Our target was a bacteriocin immunity protein from Enterococcaceae: MLDQRERSAQKIIHDLFNDLEKSKDSSFKDIQDVLMKVYQKLDDPKIEQAPLVNRLVNYISFTAITKKLKFSSMQNEWIMELSTIGRKAGLNGVYRSDYGDKNQF

Our starting binder was this nanobody, numbered sequentially along the chain: QVQLVESGGGLVQAGGSLRLSCAASGFTFSEAFMYWYRQAPGKEREWVAAIGGGGSYTRYADSVKGRFTISRDNAKNTVYLQMNSLKPEDTAVYYCNVKFYSPNGIGHSYWGQGTQVTVSA

Here is the predicted structure of the unmutated complex.
């Protein structure tokens, strides 16, 4: 497509959250918790977006595998958009002491 | 344009209850995340509660969990904060908040005027 601009992490997080909420499926609660926490943290201009978004995507992926969660086609597309933003941090921009822990957020 | 108007604050004794309301206009209310914040004198404004656009997701600061309940009525464009078991430490101006982001990531945060909650010992 012509001249596509990368959407902000906040907008993508907002869309993903709202769509998950429509399902009213409590199995997504942990992912929704982390989405909301990250959404609020991205308000702070002192926080580097890419490392935080990279940790978010890693959490979503880990949680989906361990809890056997399935995402819709659109939800997967939004997760891929977040992954693109998070990859700008590279592996050197991420510190993790407890992979899959909600409390890191 | 975007307007948020809080009401329901007042003076209450410790252990009492209050219900705050925030009337909203100027945006698609049912899609927006809504927040309550509070600010005590001489302190930074702190987050209290959040609610998703559909109203089924809620989240609370640890200091208010189990005592405060956020809710919304999308037909009335209103968000609520039910505050029970109030403590003197809950004394603050309470603010309703909504945040929007442009496609290029420029954030816009809108606040109400605030409503004073005072909890006496």
């Amino acid at each position: 497509m012509l001249d596509q601009r990368e959407r902000s992490a906040q907008k993508i997080i907002h869309d993903l959250f709202n769509d998950l909420e429509k399902s009213k499926d409590s199995s997504f609660k942990d992912i929704q918790d982390v989405l909301m926490k990250v959404y609020q943290k991205l308000d702070d201009p002192k926080i580097e977006q890419a490392p935080l978004v990279n940790r978010l995507v890693n959490y979503i992926s880990f949680t989906a595998i361990t809890k056997k969660l399935k995402f819709s086609s659109m939800q997967n597309e939004w997760i891929m958009e977040l992954s693109t933003i998070g990859r700008k941090a590279g592996l050197n921009g991420v510190y993790r002491s407890d992979y899959g822990d909600k409390n890191q957020f | 344009q975007v307007q948020l108007v809080e009401s329901g604050g007042g003076l209450v004794q410790a252990g009492g209850s209050l219900r705050l309301s925030c009337a909203a206009s100027g945006f698609t209310f049912s899609e927006a995340f809504m927040y309550w914040y509070r600010q005590a004198p001489g302190k930074e404004r702190e987050w209290v509660a959040a609610i998703g656009g559909g109203g089924s997701y809620t989240r609370y600061a640890d200091s208010v969990k189990g005592r405060f309940t956020i809710s919304r009525d999308n037909a009335k464009n209103t968000v609520y904060l039910q505050m029970n078991s109030l403590k003197p430490e809950d004394t603050a101006v309470y603010y309703c908040n909504v945040k929007f982001y442009s496609p290029n990531g420029i954030g816009h945060s809108y606040w109400g005027q605030g409503t004073q909650v005072t909890v006496s010992a």

Every structure and every effect on binding here was a computed prediction, presumably a reasonable guess, and none was measured.

The first variant, G54K/Y101V, was predicted to reduce affinity. It put a positive charge into the binder's CDR2 loop and traded a CDR3 aromatic ring for a small branched side chain. Neither it nor the starting design could be placed reliably on the target, so there were no contacts to explain the loss. The start remained the reference, meaning the best design so far, on which each new variant was built.

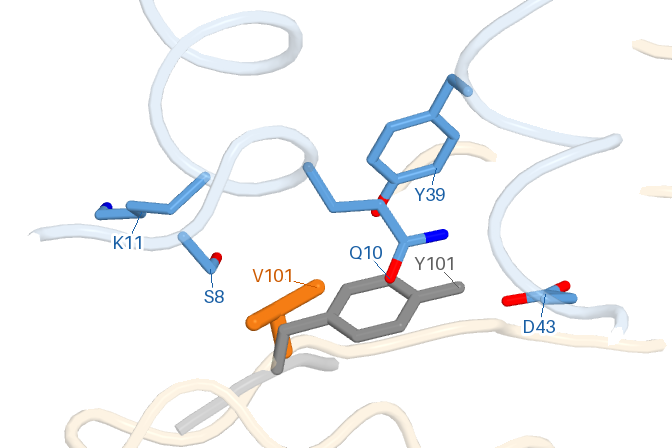
Y101V, with the old side chain in gray, the new one in orange, and target Ser8, Gln10, Lys11, Tyr39 and Asp43 in blue. The close-ups each come from a single predicted structure, whose polar contacts are dashed; the text follows the consensus of the predictions, so the two can differ.

With G53N, the binder was expected to bind less tightly. A flexible CDR2 glycine became a larger, polar asparagine. There was still no trustworthy pose to say why that hurt, and Gly53 stayed.

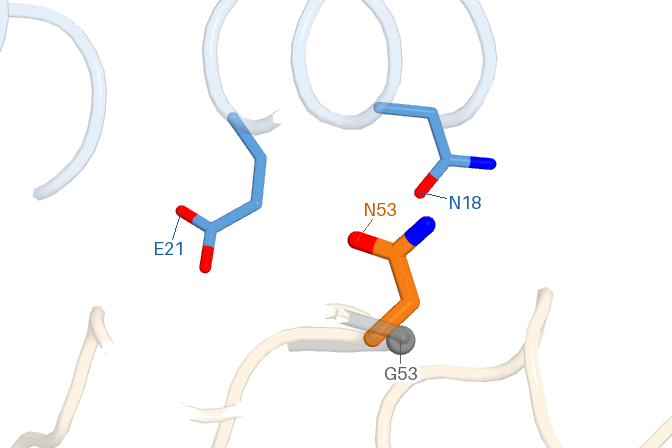
G53N beside target Asn18 and Glu21.

Then E31H versus the reference: the variant was modelled as the weaker binder. An imidazole ring replaced a negative charge in CDR1, but the placement remained uncertain, as did the reason for the loss. The edit was discarded.

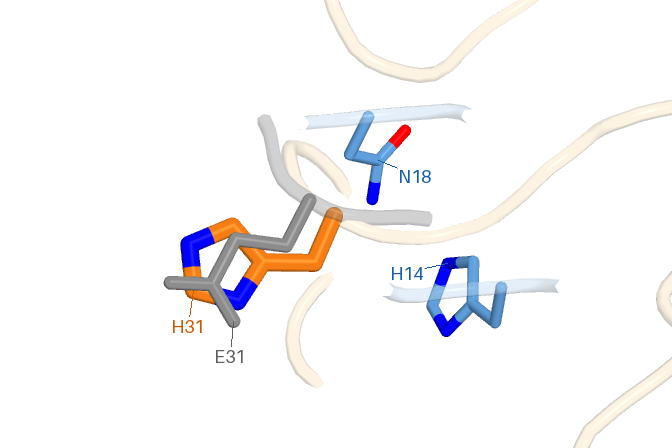
E31H beside target His14 and Asn18.

When Y57I was introduced, the predicted verdict for binding was a large improvement. Now, for the first time, the nanobody had a well-defined pose, with Ile57 in CDR2 resting against target Phe17, Gln32 and Met36. Think about that surface: a phenylalanine and a methionine, both on helices, offered a greasy patch. A compact, branched hydrocarbon plausibly suited it better than a long ring tipped with a hydroxyl. This variant became the reference.

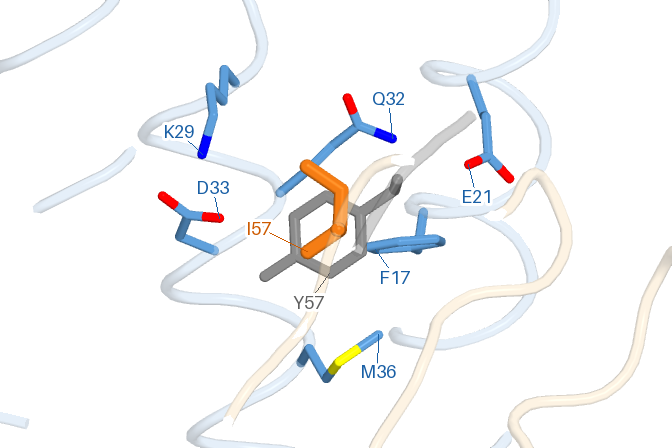
Y57I among target Phe17, Glu21, Lys29, Gln32, Asp33 and Met36.

The G54L/P103S variant was a keeper, predicted to bind the target better. In CDR2, Leu54 retained the backbone hydrogen bond that glycine had made to target Glu21, and it also lay against Glu21 and Lys22. Remember that such charged residues have hydrocarbon stems that a leucine can cover. Next door, binder Gly55 and Ser56 gained hydrogen bonds to Glu21.

In CDR3, Pro103 had shared a backbone hydrogen bond with target Ser8, whereas Ser103 only grazed the target loop from Glu6 to Ser8. The contacts pointed toward CDR2, but the edits came together, so neither could claim the credit. Both entered the reference.

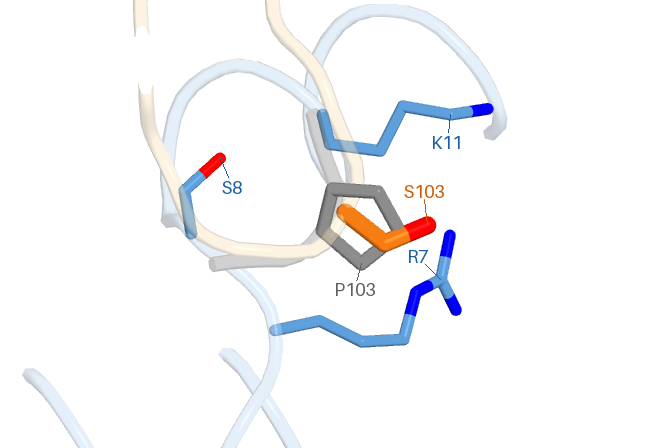
P103S beside target Arg7, Ser8 and Lys11.

Once Y101F/S103G was introduced, binding was predicted to weaken. Binder Tyr101 had leaned on target Gln10 and Tyr39 while hydrogen-bonding to Asp43. Phenylalanine preserved that packing and reached target Lys11, but without a hydroxyl it lost the bond. Gly103, meanwhile, gave up serine's light touch on the target loop. Either the missing bond or a floppier CDR3 could have been responsible, and the reference stood.

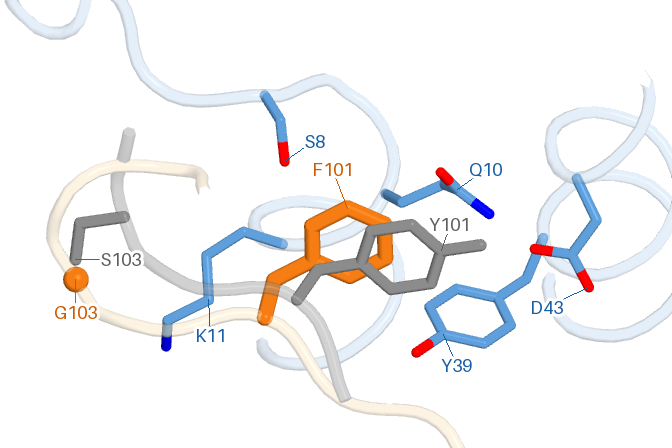
Y101F/S103G with target Ser8, Gln10, Lys11, Tyr39 and Asp43.

In the modelled complex, I57Y/Y101F was an affinity-reducing change. The restored Tyr57 met the same target residues as isoleucine did in this reference, Phe17, Lys29, Gln32, Asp33 and Met36, and even added a hydrogen bond to Asp33 and a backbone one to Glu21. Phe101 picked up packing with target Leu42 and Asp43 but again lacked the hydrogen bond.

Around them, binder Tyr35 and Ala50 settled against target Met36, while binder Arg59 lost its packing there and Ser56 lost its packing with target Glu21. So new contacts were no guarantee of a better design, and neither edit was kept.

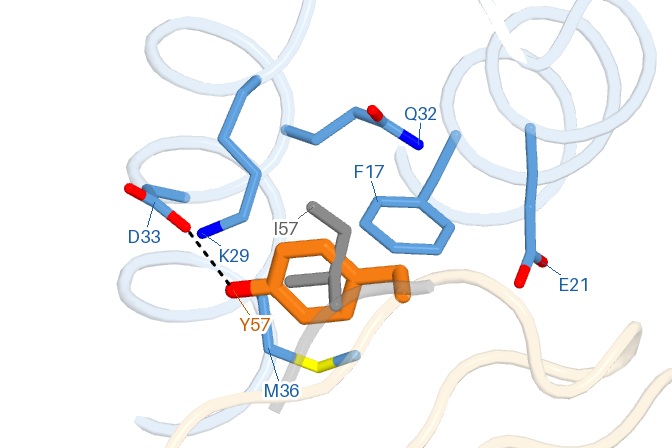
I57Y among target Phe17, Glu21, Lys29, Gln32, Asp33 and Met36.

With F33R, the binder was expected to bind far less tightly. Phe33, in CDR1, had nestled among target His14, Phe17, Met36 and Tyr39, and with arginine there the binder no longer had a dependable pose. Those neighbours were largely aromatic or nonpolar, and probably offered little compensation for taking a charged group out of water. Phe33 stayed.

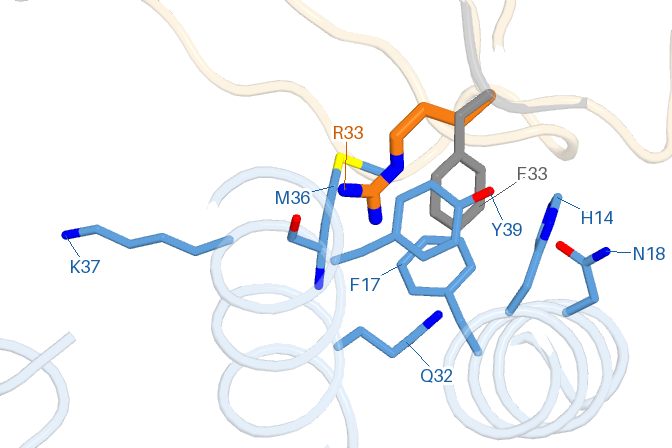
F33R laid onto the earlier design's pose, with target residues including His14, Phe17, Met36 and Tyr39.

So, S56Y/K99E versus the reference: the variant bound much more weakly in the prediction. Binder Ser56 had hydrogen-bonded to target Glu21 through both backbone and side chain, and Lys99 in CDR3 had formed a salt bridge with target Asp43. Afterwards, no reliable placement remained. Tyrosine may have crowded the CDR2 turn, and glutamate would have faced a like charge. Either could have sufficed, and both were dropped.

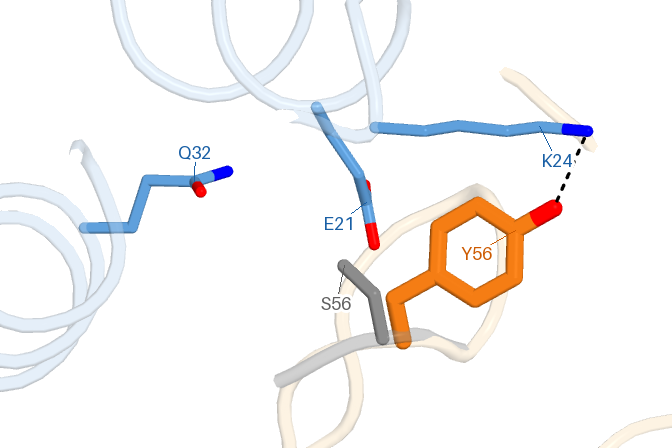
S56Y beside target Glu21, Lys24 and Gln32.

For R59W/S103T, the computed verdict was impaired binding. Arg59, in CDR2, had lain along target Met36 and Lys37 and hydrogen-bonded to Gln40, at the price of sitting near the lysine's positive charge. Tryptophan removed that repulsion and touched Lys37 and Gln40, but lost the hydrogen bond and the Met36 contact. Binder Tyr35 also came away from Gln40.

Thr103, for its part, gained packing with target Arg7 and a backbone bond with Ser8. Perhaps the losses around Gln40 outweighed these gains, although the pair left that unresolved. The reference was unchanged.

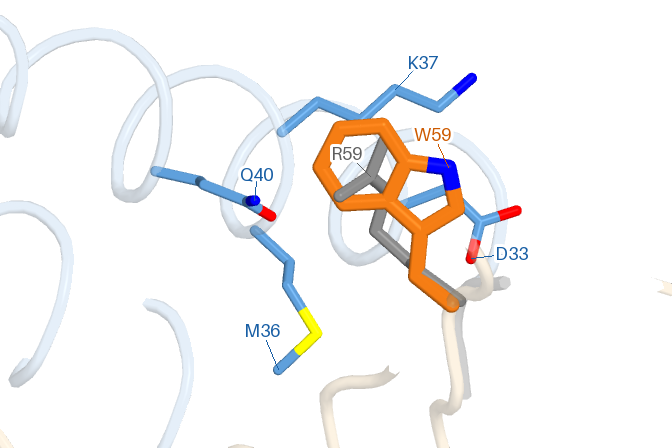
R59W beside target Asp33, Met36, Lys37 and Gln40.

The Y101R variant was one to drop, predicted to bind far worse. Arg101 touched target Ser8 and Gln10 and hydrogen-bonded to the latter, abandoning tyrosine's contacts with Tyr39 and Asp43. You might have expected a salt bridge with that aspartate, but none appeared. Elsewhere, binder Arg59 exchanged its bond to target Gln40 for a salt bridge with Asp33, and binder Tyr37 bonded to Gln40 instead. The site seemed to prefer an uncharged side chain able to lie against target Tyr39.

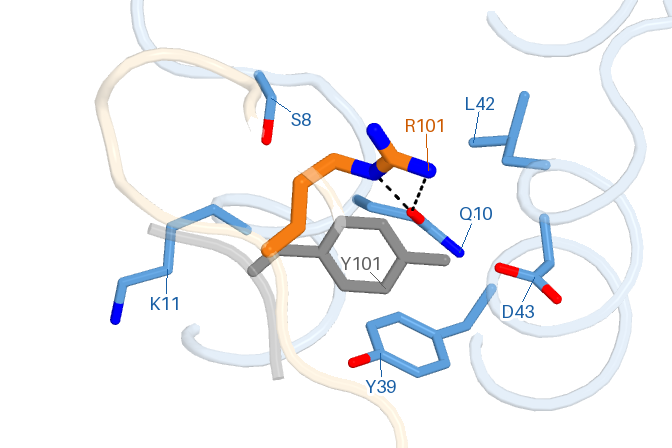
Y101R with target Ser8, Gln10, Lys11, Tyr39, Leu42 and Asp43.

When E31N/S56R went into the binder, predicted binding weakened sharply. Binder Glu31 had made backbone hydrogen bonds to target His14 and Asn18, and Ser56 had held target Glu21; the variant could not be positioned with any certainty. This was the second time a bulky replacement for Ser56 accompanied a lost pose, even with a charge complementary to Glu21. That suggested a need for something small, though both cases included another edit. The reference held.

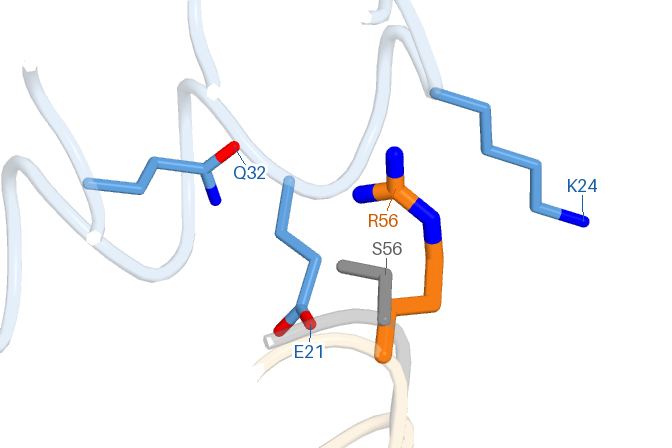
S56R beside target Glu21, Lys24 and Gln32.

The F33Y/L54V variant was computed to be strongly affinity-reducing. These looked like gentle edits, an added hydroxyl and a shorter branched side chain, yet the pose became unreliable. The hydroxyl may have fitted poorly where Phe33 sat among target His14, Phe17, Met36 and Tyr39, which would agree with the arginine result. Or valine, branching close to the backbone, may have disturbed the turn against target Glu21 and Lys22. Neither was carried forward.

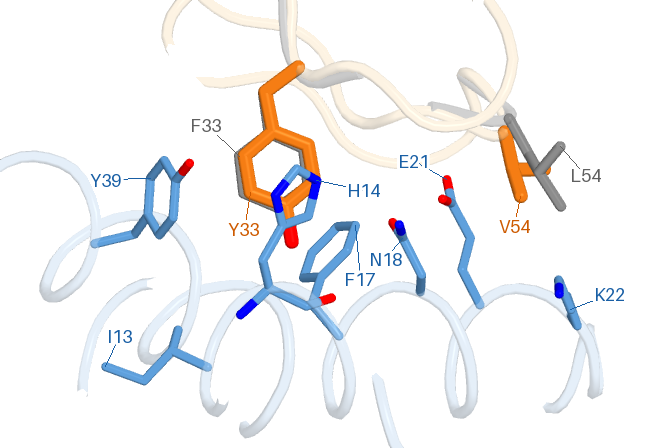
F33Y/L54V laid onto the earlier design's pose, with target residues including His14, Phe17, Glu21, Lys22 and Tyr39.

With G53A/I106R, the binder was expected to bind more tightly. Here the contacts offered no explanation. Ala53 made the same backbone hydrogen bond to target Glu21 as glycine had, and position 106 in CDR3 had no lasting contact with the target before or after. Alanine might have stiffened the turn without the bulk of the earlier asparagine, or arginine might have suited an exposed position better than isoleucine. The pair became the new reference.

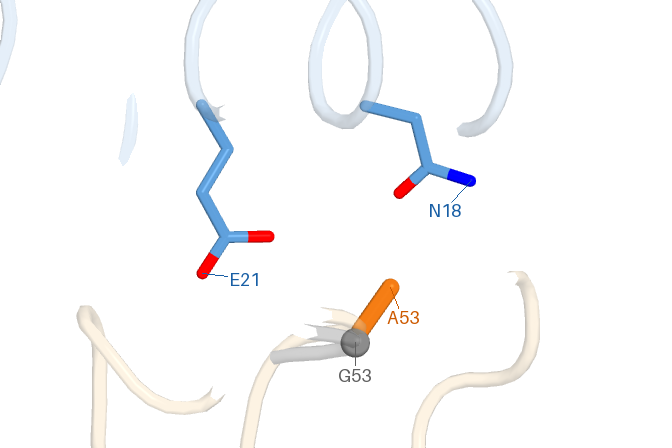
G53A beside target Asn18 and Glu21.

Next, E31R/A32V versus that reference: the variant was predicted to bind much more weakly. Locally, little changed. Arg31 kept the backbone bonds to target His14 and Asn18, and Val32, like alanine, only brushed His14. But the binder shifted on the target, and its Ala53 lost the bond to target Glu21. Reversed charge or added bulk in CDR1 may therefore have been felt in CDR2. Both edits were set aside.

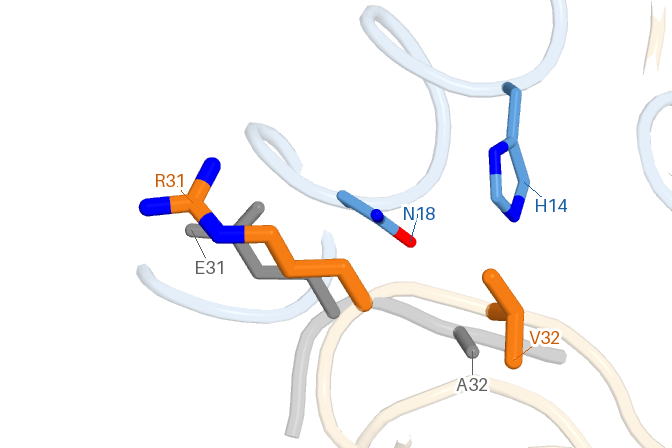
E31R/A32V beside target His14 and Asn18.

When A50M/Y101L was introduced, the predicted verdict for binding was essentially no change. Ala50 in CDR2 had scarcely reached target Met36, whereas methionine stretched across Met36, Tyr39 and Gln40. Leu101 kept the packing with target Gln10 and Tyr39 and added Lys11, but lost the bond to Asp43. A gain at one position may have offset a loss at the other, or both edits may have been harmless. The reference was retained.

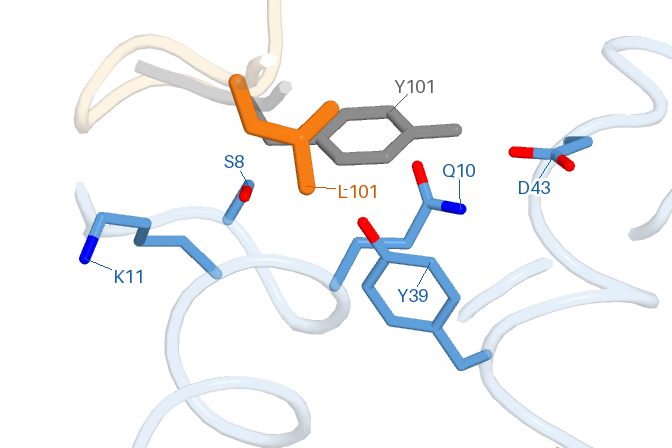
Y101L with target Ser8, Gln10, Lys11, Tyr39 and Asp43.

The best design overall thus carried G53A/G54L/Y57I/P103S/I106R, had a confidently modelled interface, and was predicted to bind far better than the start: QVQLVESGGGLVQAGGSLRLSCAASGFTFSEAFMYWYRQAPGKEREWVAAIGALGSITRYADSVKGRFTISRDNAKNTVYLQMNSLKPEDTAVYYCNVKFYSSNGRGHSYWGQGTQVTVSA

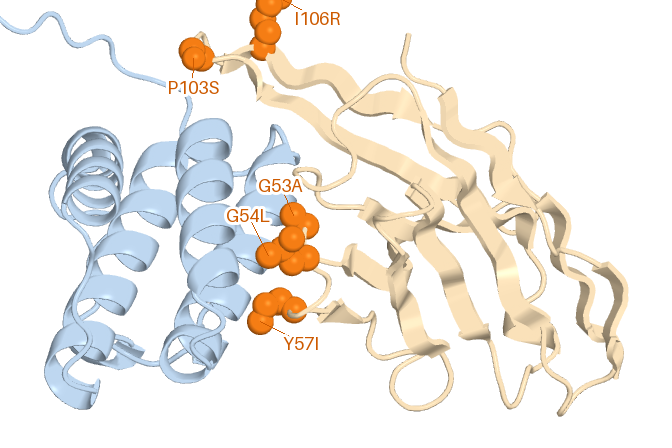
The whole final complex, with the target in pale blue, the binder in pale orange, and side chains that differ from the start as orange spheres.

So what did this target want? The predictions favored nonpolar side chains against its Phe17 and Met36: phenylalanine at binder position 33 and isoleucine at 57, each supported by an isolated edit. They also favored a CDR2 turn of Ala53, Leu54, Gly55 and Ser56 offering backbone hydrogen bonds to target Glu21, with leucine adding packing and the small serine its hydroxyl.

Toward target Tyr39 and Asp43, they favored binder Tyr101 and a positive Lys99, although leucine at 101 was tolerated alongside Met50. Binder Tyr35 and framework Trp47 covered target Gln40, and Arg59 lay along target Met36 and Lys37. Backbone bonds completed the interface, from binder Glu31 to target His14 and Asn18, and from Ser102 and, in the final model, Ser103 to target Ser8.

The clearest things to avoid were arginine at 33 or 101 and tyrosine at 57. With less certainty, because the edits came in pairs, the predictions also argued against bulk at 56, an acid at 99, a hydroxyl on the ring at 33, phenylalanine at 101, and larger side chains at 31 and 32.